Substitutions in a nanobody against a glutaredoxin domain-containing protein

The target is a glutaredoxin domain-containing protein from the CS clade.

Target sequence: MALRCNMRPVSAATTSRRSAIAVTKPASVSRNFAVRVSASAGPVNGMSPELKKSIDDLIATNKIVVFMKGTRQFPMCGFSNTVVQILNVMEVPYQTVNILEDDAVRSGMKEYSQWPTFPQVYINGEFFGGCDIMIEAYQSGELKEQLEIALNS

Starting nanobody, numbered sequentially along the chain: QVQLQESGGGLVQAGGSLRLSCTASGRTFLLIRMGWFRQAPGKDREFVAAINWEDGRTDNAGSVKGRFTISRDNAKNTVYLQMNSLKPEDTAVYYCAAAYGGYTTPESRYRYWGQGTQVTVSS

Modelled complex:
Amino acid sequence: MALRCNMRPVSAATTSRRSAIAVTKPASVSRNFAVRVSASAGPVNGMSPELKKSIDDLIATNKIVVFMKGTRQFPMCGFSNTVVQILNVMEVPYQTVNILEDDAVRSGMKEYSQWPTFPQVYINGEFFGGCDIMIEAYQSGELKEQLEIALNS
Amino acid sequence: QVQLQESGGGLVQAGGSLRLSCTASGRTFLLIRMGWFRQAPGKDREFVAAINWEDGRTDNAGSVKGRFTISRDNAKNTVYLQMNSLKPEDTAVYYCAAAYGGYTTPESRYRYWGQGTQVTVSS
């Protein structure tokens, strides 16, 4: 039985790359061991530092990662299924993460990507888009080019 | 946030068999690959075998190919290392490890490690 999808219209153009800057390390910043308030206890819509590190690692070590509802074999949302079908037609290796397994991952990925819905596709370590962006890129040929760059890098 | 617990080590005669188990707990659904490494006294740690969670593909070091088989039970979050035709050279501490990367993940990218279980093969 398919679950309802949380698709947000593409026109929600708040896709600005907040994470594009997060990679840089502040030069010589003093440690704040003092109480950053242990916010690591799991903020409402954010990730604990431990979870964020795990997600960073996953995205960095795999060329193509899809956070989706369901699994590759059993997508549980039509939008997630569409992304999987596109990647299958493209015959590229990719990894999937079923965000229905963990509410902290499900809610945290929305802030991580600055994108409120699933699926969320990461290519070569960077957020690429959701279902609508994948369809547009597939139809225009841009997806093929991006995947070739990622897989050859 | 992931913990690994090995079991099944012990003393065994050369030519014998032993099965190691490694159970993962915590946020395990993010893991892509689990495997086994071993370290003999005075030697560097070396790769033994690994399995990818999603497709079940396995890789074995040449020194154990044909003798050791890695397998998994996703429902139990457990991987197994079936070790047959054991030789004294197989004596080592065996470590379970897990990674977020796939087939070509080097040892340095295995993020989680168990405490190790001793396997001793006597002649």

Nothing here is measured; all structures and binding effects are computational predictions.

The first candidate is F29V, in CDR1, and predicted binding goes up sharply. The starting nanobody has no reliable placement on the target, whereas this one settles with its Val29 against target Asp102. The smaller side chain may be easier to accommodate there, though there are no earlier contacts to compare. F29V is carried forward.

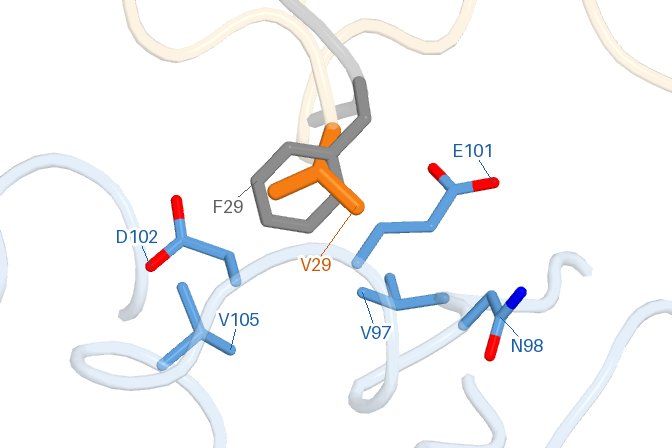
F29V near target Glu101, Asp102 and Val105, with the old side chain in gray, the new one in orange and target residues in blue. Dashes in these pictures mark polar contacts in a single prediction; a bond that most other predictions lack is treated as absent in the text.

Next is I32L, also in CDR1, and its computed consequence for complex formation is a loss. Isoleucine and leucine both lie against target Leu58 and Gln95, and binder Leu30 even gains a contact with target Leu58. The contacts do not explain the decline. The binder keeps Ile32.

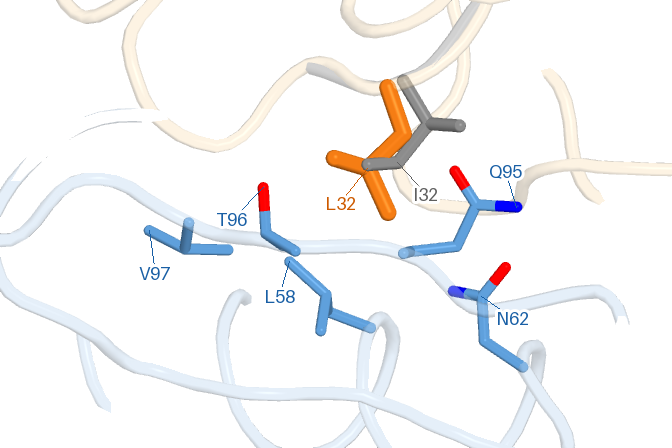
I32L beside target Leu58, Asn62 and Gln95.

If the binder takes on E54S in CDR2, its engagement with the target is expected to improve. The glutamate forms a salt bridge with target Arg72, and rests against and hydrogen-bonds to both target Arg72 and Thr96. The serine instead hydrogen-bonds to target Gln95 and, through its own backbone, to target Gln73. A small neutral group may suit this spot because it costs less to draw out of water than a carboxylate. E54S joins F29V in the best design so far.

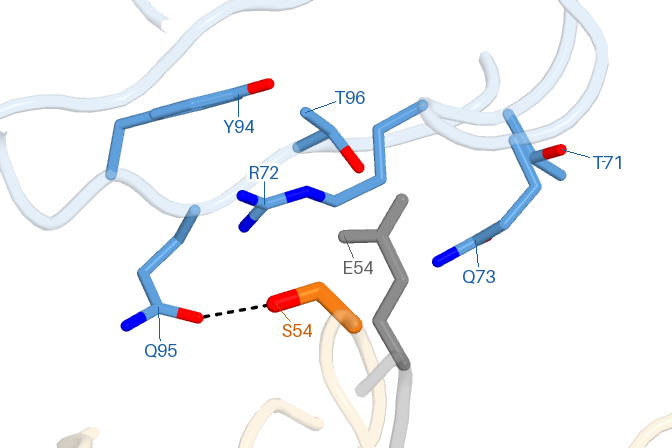
E54S among target Arg72, Gln73, Gln95 and Thr96.

For G101K, in CDR3, the predicted outcome is a large loss of affinity. Binder Gly101 only grazes target Thr61 and Asn62, and with lysine in its place the complex cannot be modelled reliably. Lysine adds length and charge and restricts the backbone, but no contacts show whether any of these is responsible. The candidate is set aside.

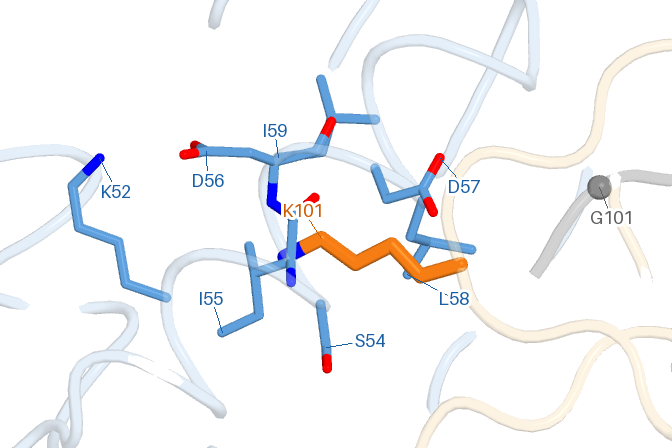
G101K laid onto the earlier design's pose, with target Ser54, Asp57 and Leu58.

With G102L, one step along CDR3, modelled binding goes down steeply. The backbone of binder Gly102 hydrogen-bonds to target Asn62, while the leucine variant finds no well-defined position on the target. Glycine may permit a loop shape or a close approach that a larger residue hinders. The glycine stays.

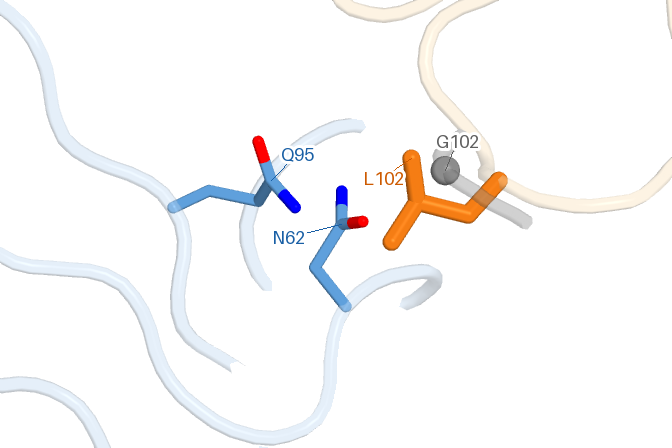
G102L next to target Asn62 and Gln95.

The CDR3 pair G101K+R111K has a large loss as its predicted consequence for complex formation. Beforehand, binder Gly101 brushes target Thr61 and Asn62, and binder Arg111 forms a salt bridge with target Asp57. Afterward, the docking is uncertain. G101K alone already does this, so the result says little about whether lysine can replace the arginine. Neither substitution is kept.

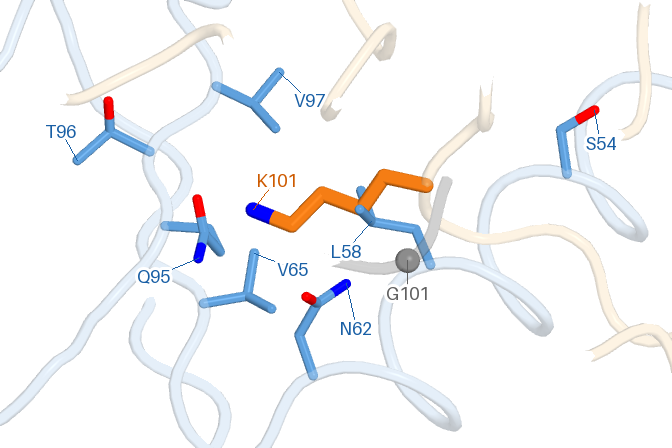
G101K laid onto the earlier design's pose, with target Leu58, Asn62 and Gln95.

If the binder takes on V29F+S54R+R111K, one substitution in each CDR, its engagement is expected to be badly impaired. In the best design so far, Val29 sits against target Asp102 and Val105, binder Ser54 hydrogen-bonds to target Gln73 and Gln95, and binder Arg111 pairs with target Asp57. The candidate has no dependable binding geometry. The restored phenylalanine is a suspect, since the starting design behaves similarly, but the effects cannot be separated, and all three are dropped.

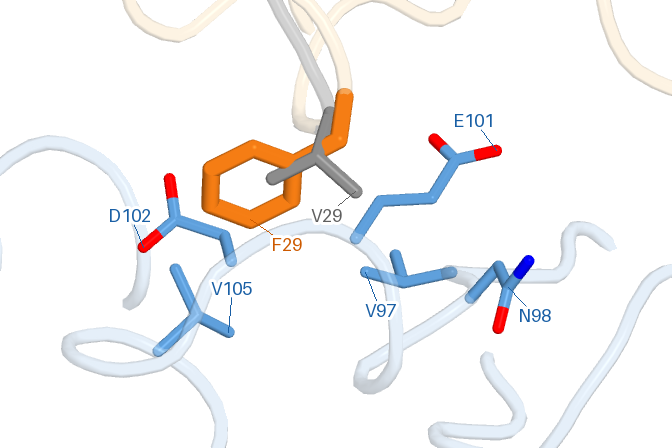
V29F laid onto the earlier design's pose, with target Val97, Asp102 and Val105.

For V29L+L30I, in CDR1, the predicted outcome is a large drop in affinity. Binder Val29 contacts target Asp102 and Val105, while binder Leu30 fits a mostly hydrophobic patch of target Ser54, Ile55, Leu58 and Val105. The variant cannot be placed with confidence. Both substitutions preserve hydrophobicity, which suggests that length or branching matters at one or both positions. The pair is discarded.

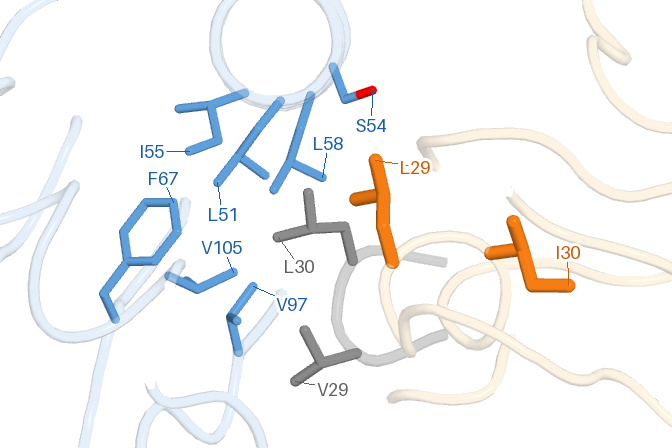
V29L+L30I laid onto the earlier design's pose, with target Leu51, Ile55, Leu58 and Val105.

With Y110F, in CDR3, predicted binding falls a long way. Binder Tyr110 has no persistent contact with the target, yet removing its hydroxyl leaves the complex without a reliable arrangement. The interface offers no explanation, though the hydroxyl might support the loop's own shape. The tyrosine is retained.

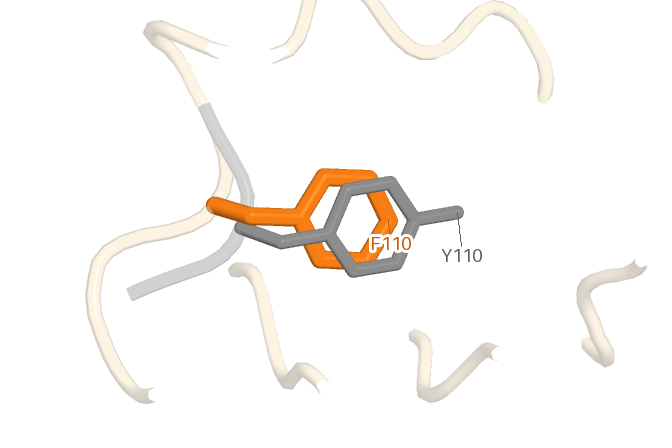
Y110F, with no target residue close enough to be drawn.

Next comes R27W in CDR1, and its computed consequence for complex formation is a severe loss. Binder Arg27 lies against target Leu51 and Asp102 and forms a salt bridge with that aspartate. With tryptophan, no clear binding mode emerges. The indole offers nonpolar surface but no positive charge, so the missing ion pair is a plausible cause. The arginine stays.

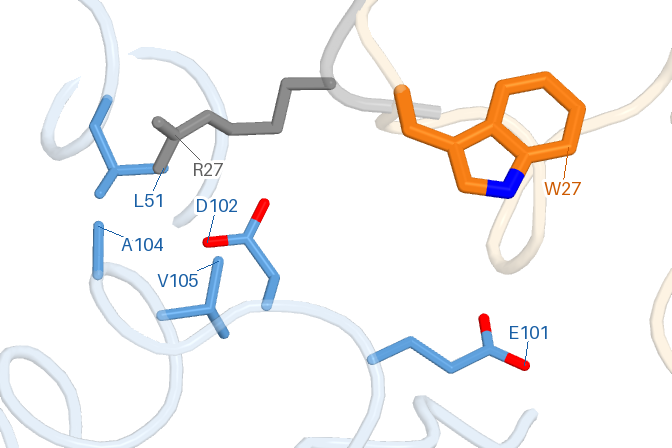
R27W laid onto the earlier design's pose, with target Leu51, Asp102 and Val105.

If the binder takes on R57S+G101K+P106E, the first in CDR2 and the others in CDR3, its engagement is expected to be enhanced. Where glycine only skims the surface, binder Lys101 rests on target Thr61 and hydrogen-bonds to its backbone. Binder Ser54 also gains packing against target Gln95. Binder positions 57 and 106 make no lasting target contact before or after. Since G101K alone fares badly, one or both companions apparently make the lysine acceptable, perhaps by changing loop shape or offsetting its charge. All three are carried forward.

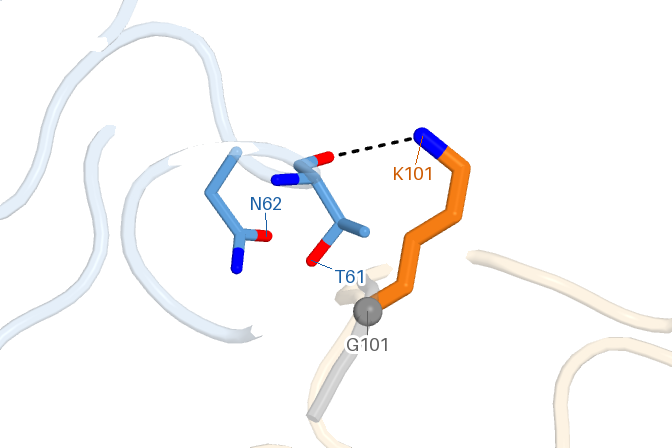
G101K beside target Thr61 and Asn62.

For R27Y+D55G+Y103V, spread over the three CDRs, the predicted outcome is a large loss of affinity. Before the change, binder Arg27 contacts target Leu51 and pairs with target Asp102, binder Asp55 lightly touches target Arg72 and Gln73, and binder Tyr103 leans on target Pro93. After it, the nanobody has no trustworthy placement. Losing the salt bridge would fit the R27W result, although the other substitutions may contribute. None is adopted.

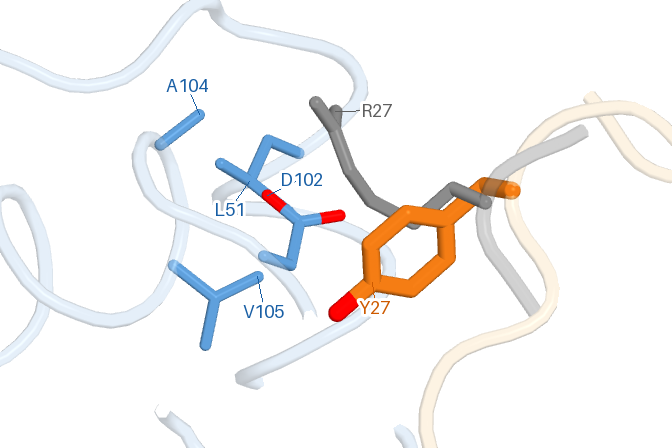
R27Y laid onto the earlier design's pose, with target Leu51, Asp102 and Ala104.

With G102Q, in CDR3, computed binding goes down sharply. The glutamine keeps the backbone hydrogen bond to target Asn62 and adds contact with target Gln95. Elsewhere, binder Leu30 reaches target Val97 and the backbone of binder Tyr100 hydrogen-bonds to target Thr61, while binder Tyr103 leaves target Pro93. These contacts do not account for so large a fall. Together with G102L, the result suggests that the loop works best with no side chain here, and glycine remains.

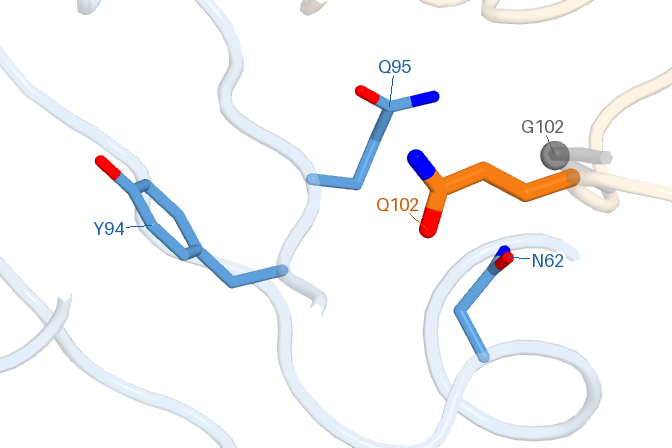
G102Q near target Asn62, Tyr94 and Gln95.

The pair R33T+Y103G, in CDR1 and CDR3, has a gain as its predicted consequence for complex formation. Binder position 33 has no stable target contact as either arginine or threonine. Binder Gly103 gives up the tyrosine's contact with target Pro93, and binder Asn52 gains a hydrogen bond to target Gln95. Trimming one or both large side chains may let the loops settle better against that target strand. Both substitutions enter the best design so far.

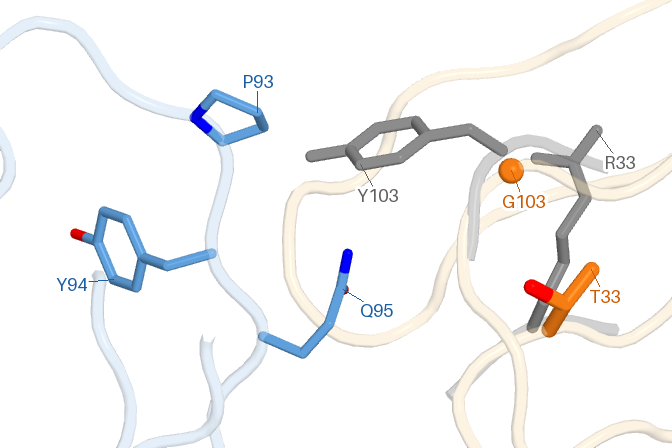
R33T+Y103G with target Pro93, Tyr94 and Gln95.

If the binder takes on R27M+K101S+Y112N, in CDR1 and CDR3, its engagement is expected to be greatly weakened. Binder Met27 still touches target Leu51 and Asp102 and adds target Val105, but cannot form the salt bridge. Binder Ser101 loses the lysine's hydrogen bond and scarcely reaches target Thr61 and Asn62. Binder Asn112 loses the tyrosine's faint contact with target Ser54. The missing polar interactions are a likely cause, though no single substitution is isolated. The candidate is dropped.

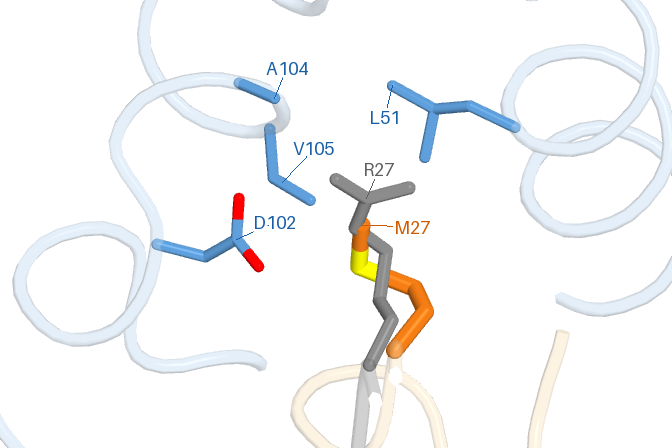
R27M near target Leu51, Asp102 and Val105.

For L30F+I32Q+S54L, in CDR1 and CDR2, the predicted outcome is much lower affinity. Binder Phe30 keeps the leucine's contacts and extends to target Leu51 and Val97. Binder Gln32 stays on target Leu58 and Gln95 and gains a hydrogen bond to the backbone of target Thr96, while binder Leu54 loses the one that serine by now makes to that backbone. Binder Asn52 loses its bond to target Gln95, binder Asp55 leaves target Arg72, and binder Arg111 comes near the like-charged target Lys53. The added bulk may shift the interface at the expense of its polar contacts. None of these is kept.

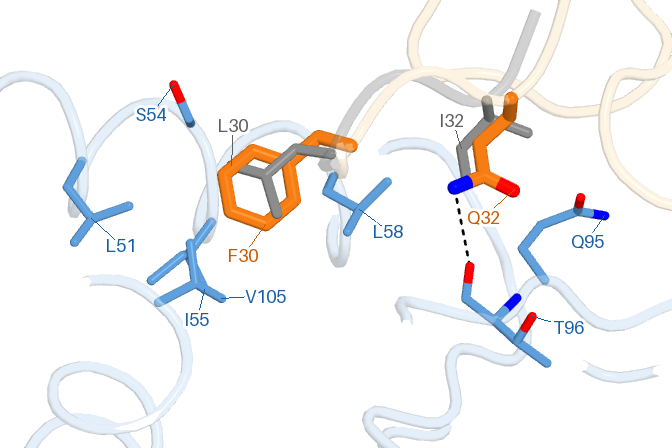
L30F+I32Q among target Leu51, Ile55, Leu58, Gln95 and Thr96.

With V29F+S54E, which restores two starting residues, modelled binding drops heavily. Binder Phe29 adds target Val97 and Glu101 to the valine's contacts, and binder Glu54 regains its salt bridge with target Arg72. However, binder Leu30 comes away from target Ser54, Leu58 and Val105, and binder Arg111 again approaches target Lys53. The local gains seem to cost the leucine its hydrophobic seat. The result agrees with the separate benefits of F29V and E54S, and both of those stand.

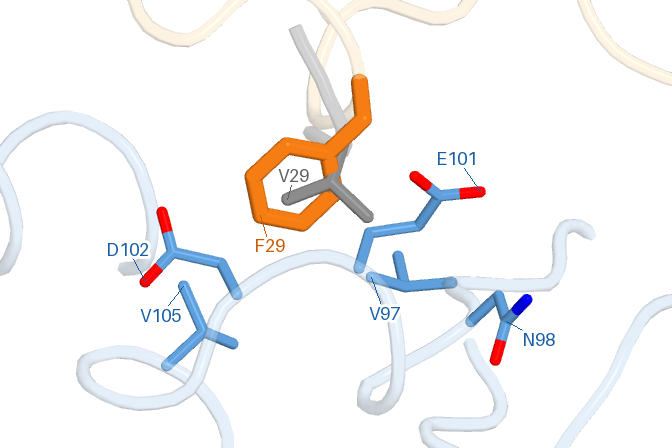
V29F beside target Val97, Glu101, Asp102 and Val105.

I32L is then tried on the best design so far, and its computed consequence for complex formation is essentially no difference. Either side chain contacts target Leu58 and Gln95. The earlier penalty for this CDR1 substitution apparently depends on the surrounding sequence, but leucine helps in neither setting, and the binder keeps Ile32.

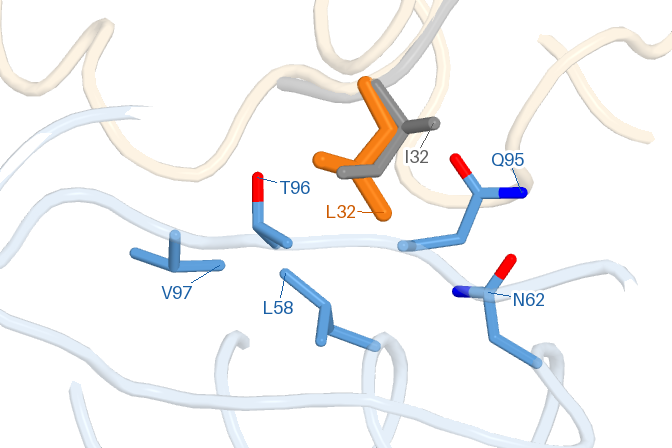
I32L near target Leu58, Gln95 and Val97.

The best design overall carries F29V+R33T+E54S+R57S+G101K+Y103G+P106E. It is predicted to bind far better than the starting nanobody, and its interface is modelled with confidence.

Final sequence: QVQLQESGGGLVQAGGSLRLSCTASGRTVLLITMGWFRQAPGKDREFVAAINWSDGSTDNAGSVKGRFTISRDNAKNTVYLQMNSLKPEDTAVYYCAAAYKGGTTEESRYRYWGQGTQVTVSS

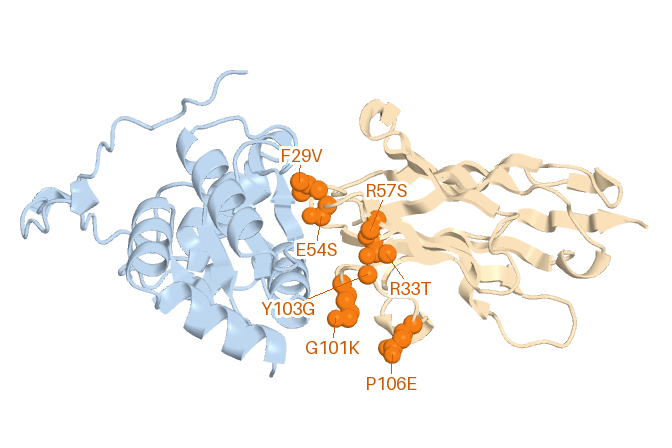
The whole final complex, with the target in pale blue, the binder in pale orange and side chains that differ from the start as orange spheres.

Against this target, the predictions favor a CDR1 with one positive charge beside modestly sized aliphatic residues. Binder Arg27 pairs with target Asp102, and binder Val29 meets target Asp102 and Val105. Binder Leu30 covers target Ser54, Ile55, Leu58 and Val105, and binder Ile32 spans target Leu58 and Gln95. In CDR2 they favor small polar side chains, with binder Asn52 hydrogen-bonding to target Gln95, binder Ser54 bonding to the backbone of target Thr96, and binder Asp55 resting on target Arg72.

In CDR3, binder Tyr100, which is never varied, lies along target Ser54, Asp57 and Leu58, and its backbone and that of binder Gly102 hydrogen-bond to target Asn62. Binder Arg111 supplies a positive partner for target Asp57. Binder Lys101 engages target Thr61, but is favored only in the company of R57S+P106E.

The predictions argue against a bulky residue at binder position 102, phenylalanine at 29, glutamate at 54 and removal of the hydroxyl at 110. Every candidate that removes the charge at binder position 27 or replaces the leucine at 30 also fares poorly, although most of that evidence comes from combined substitutions. Extra contacts from larger side chains are not enough, and the favored designs are those that keep the existing hydrophobic fit and its surrounding polar contacts in place.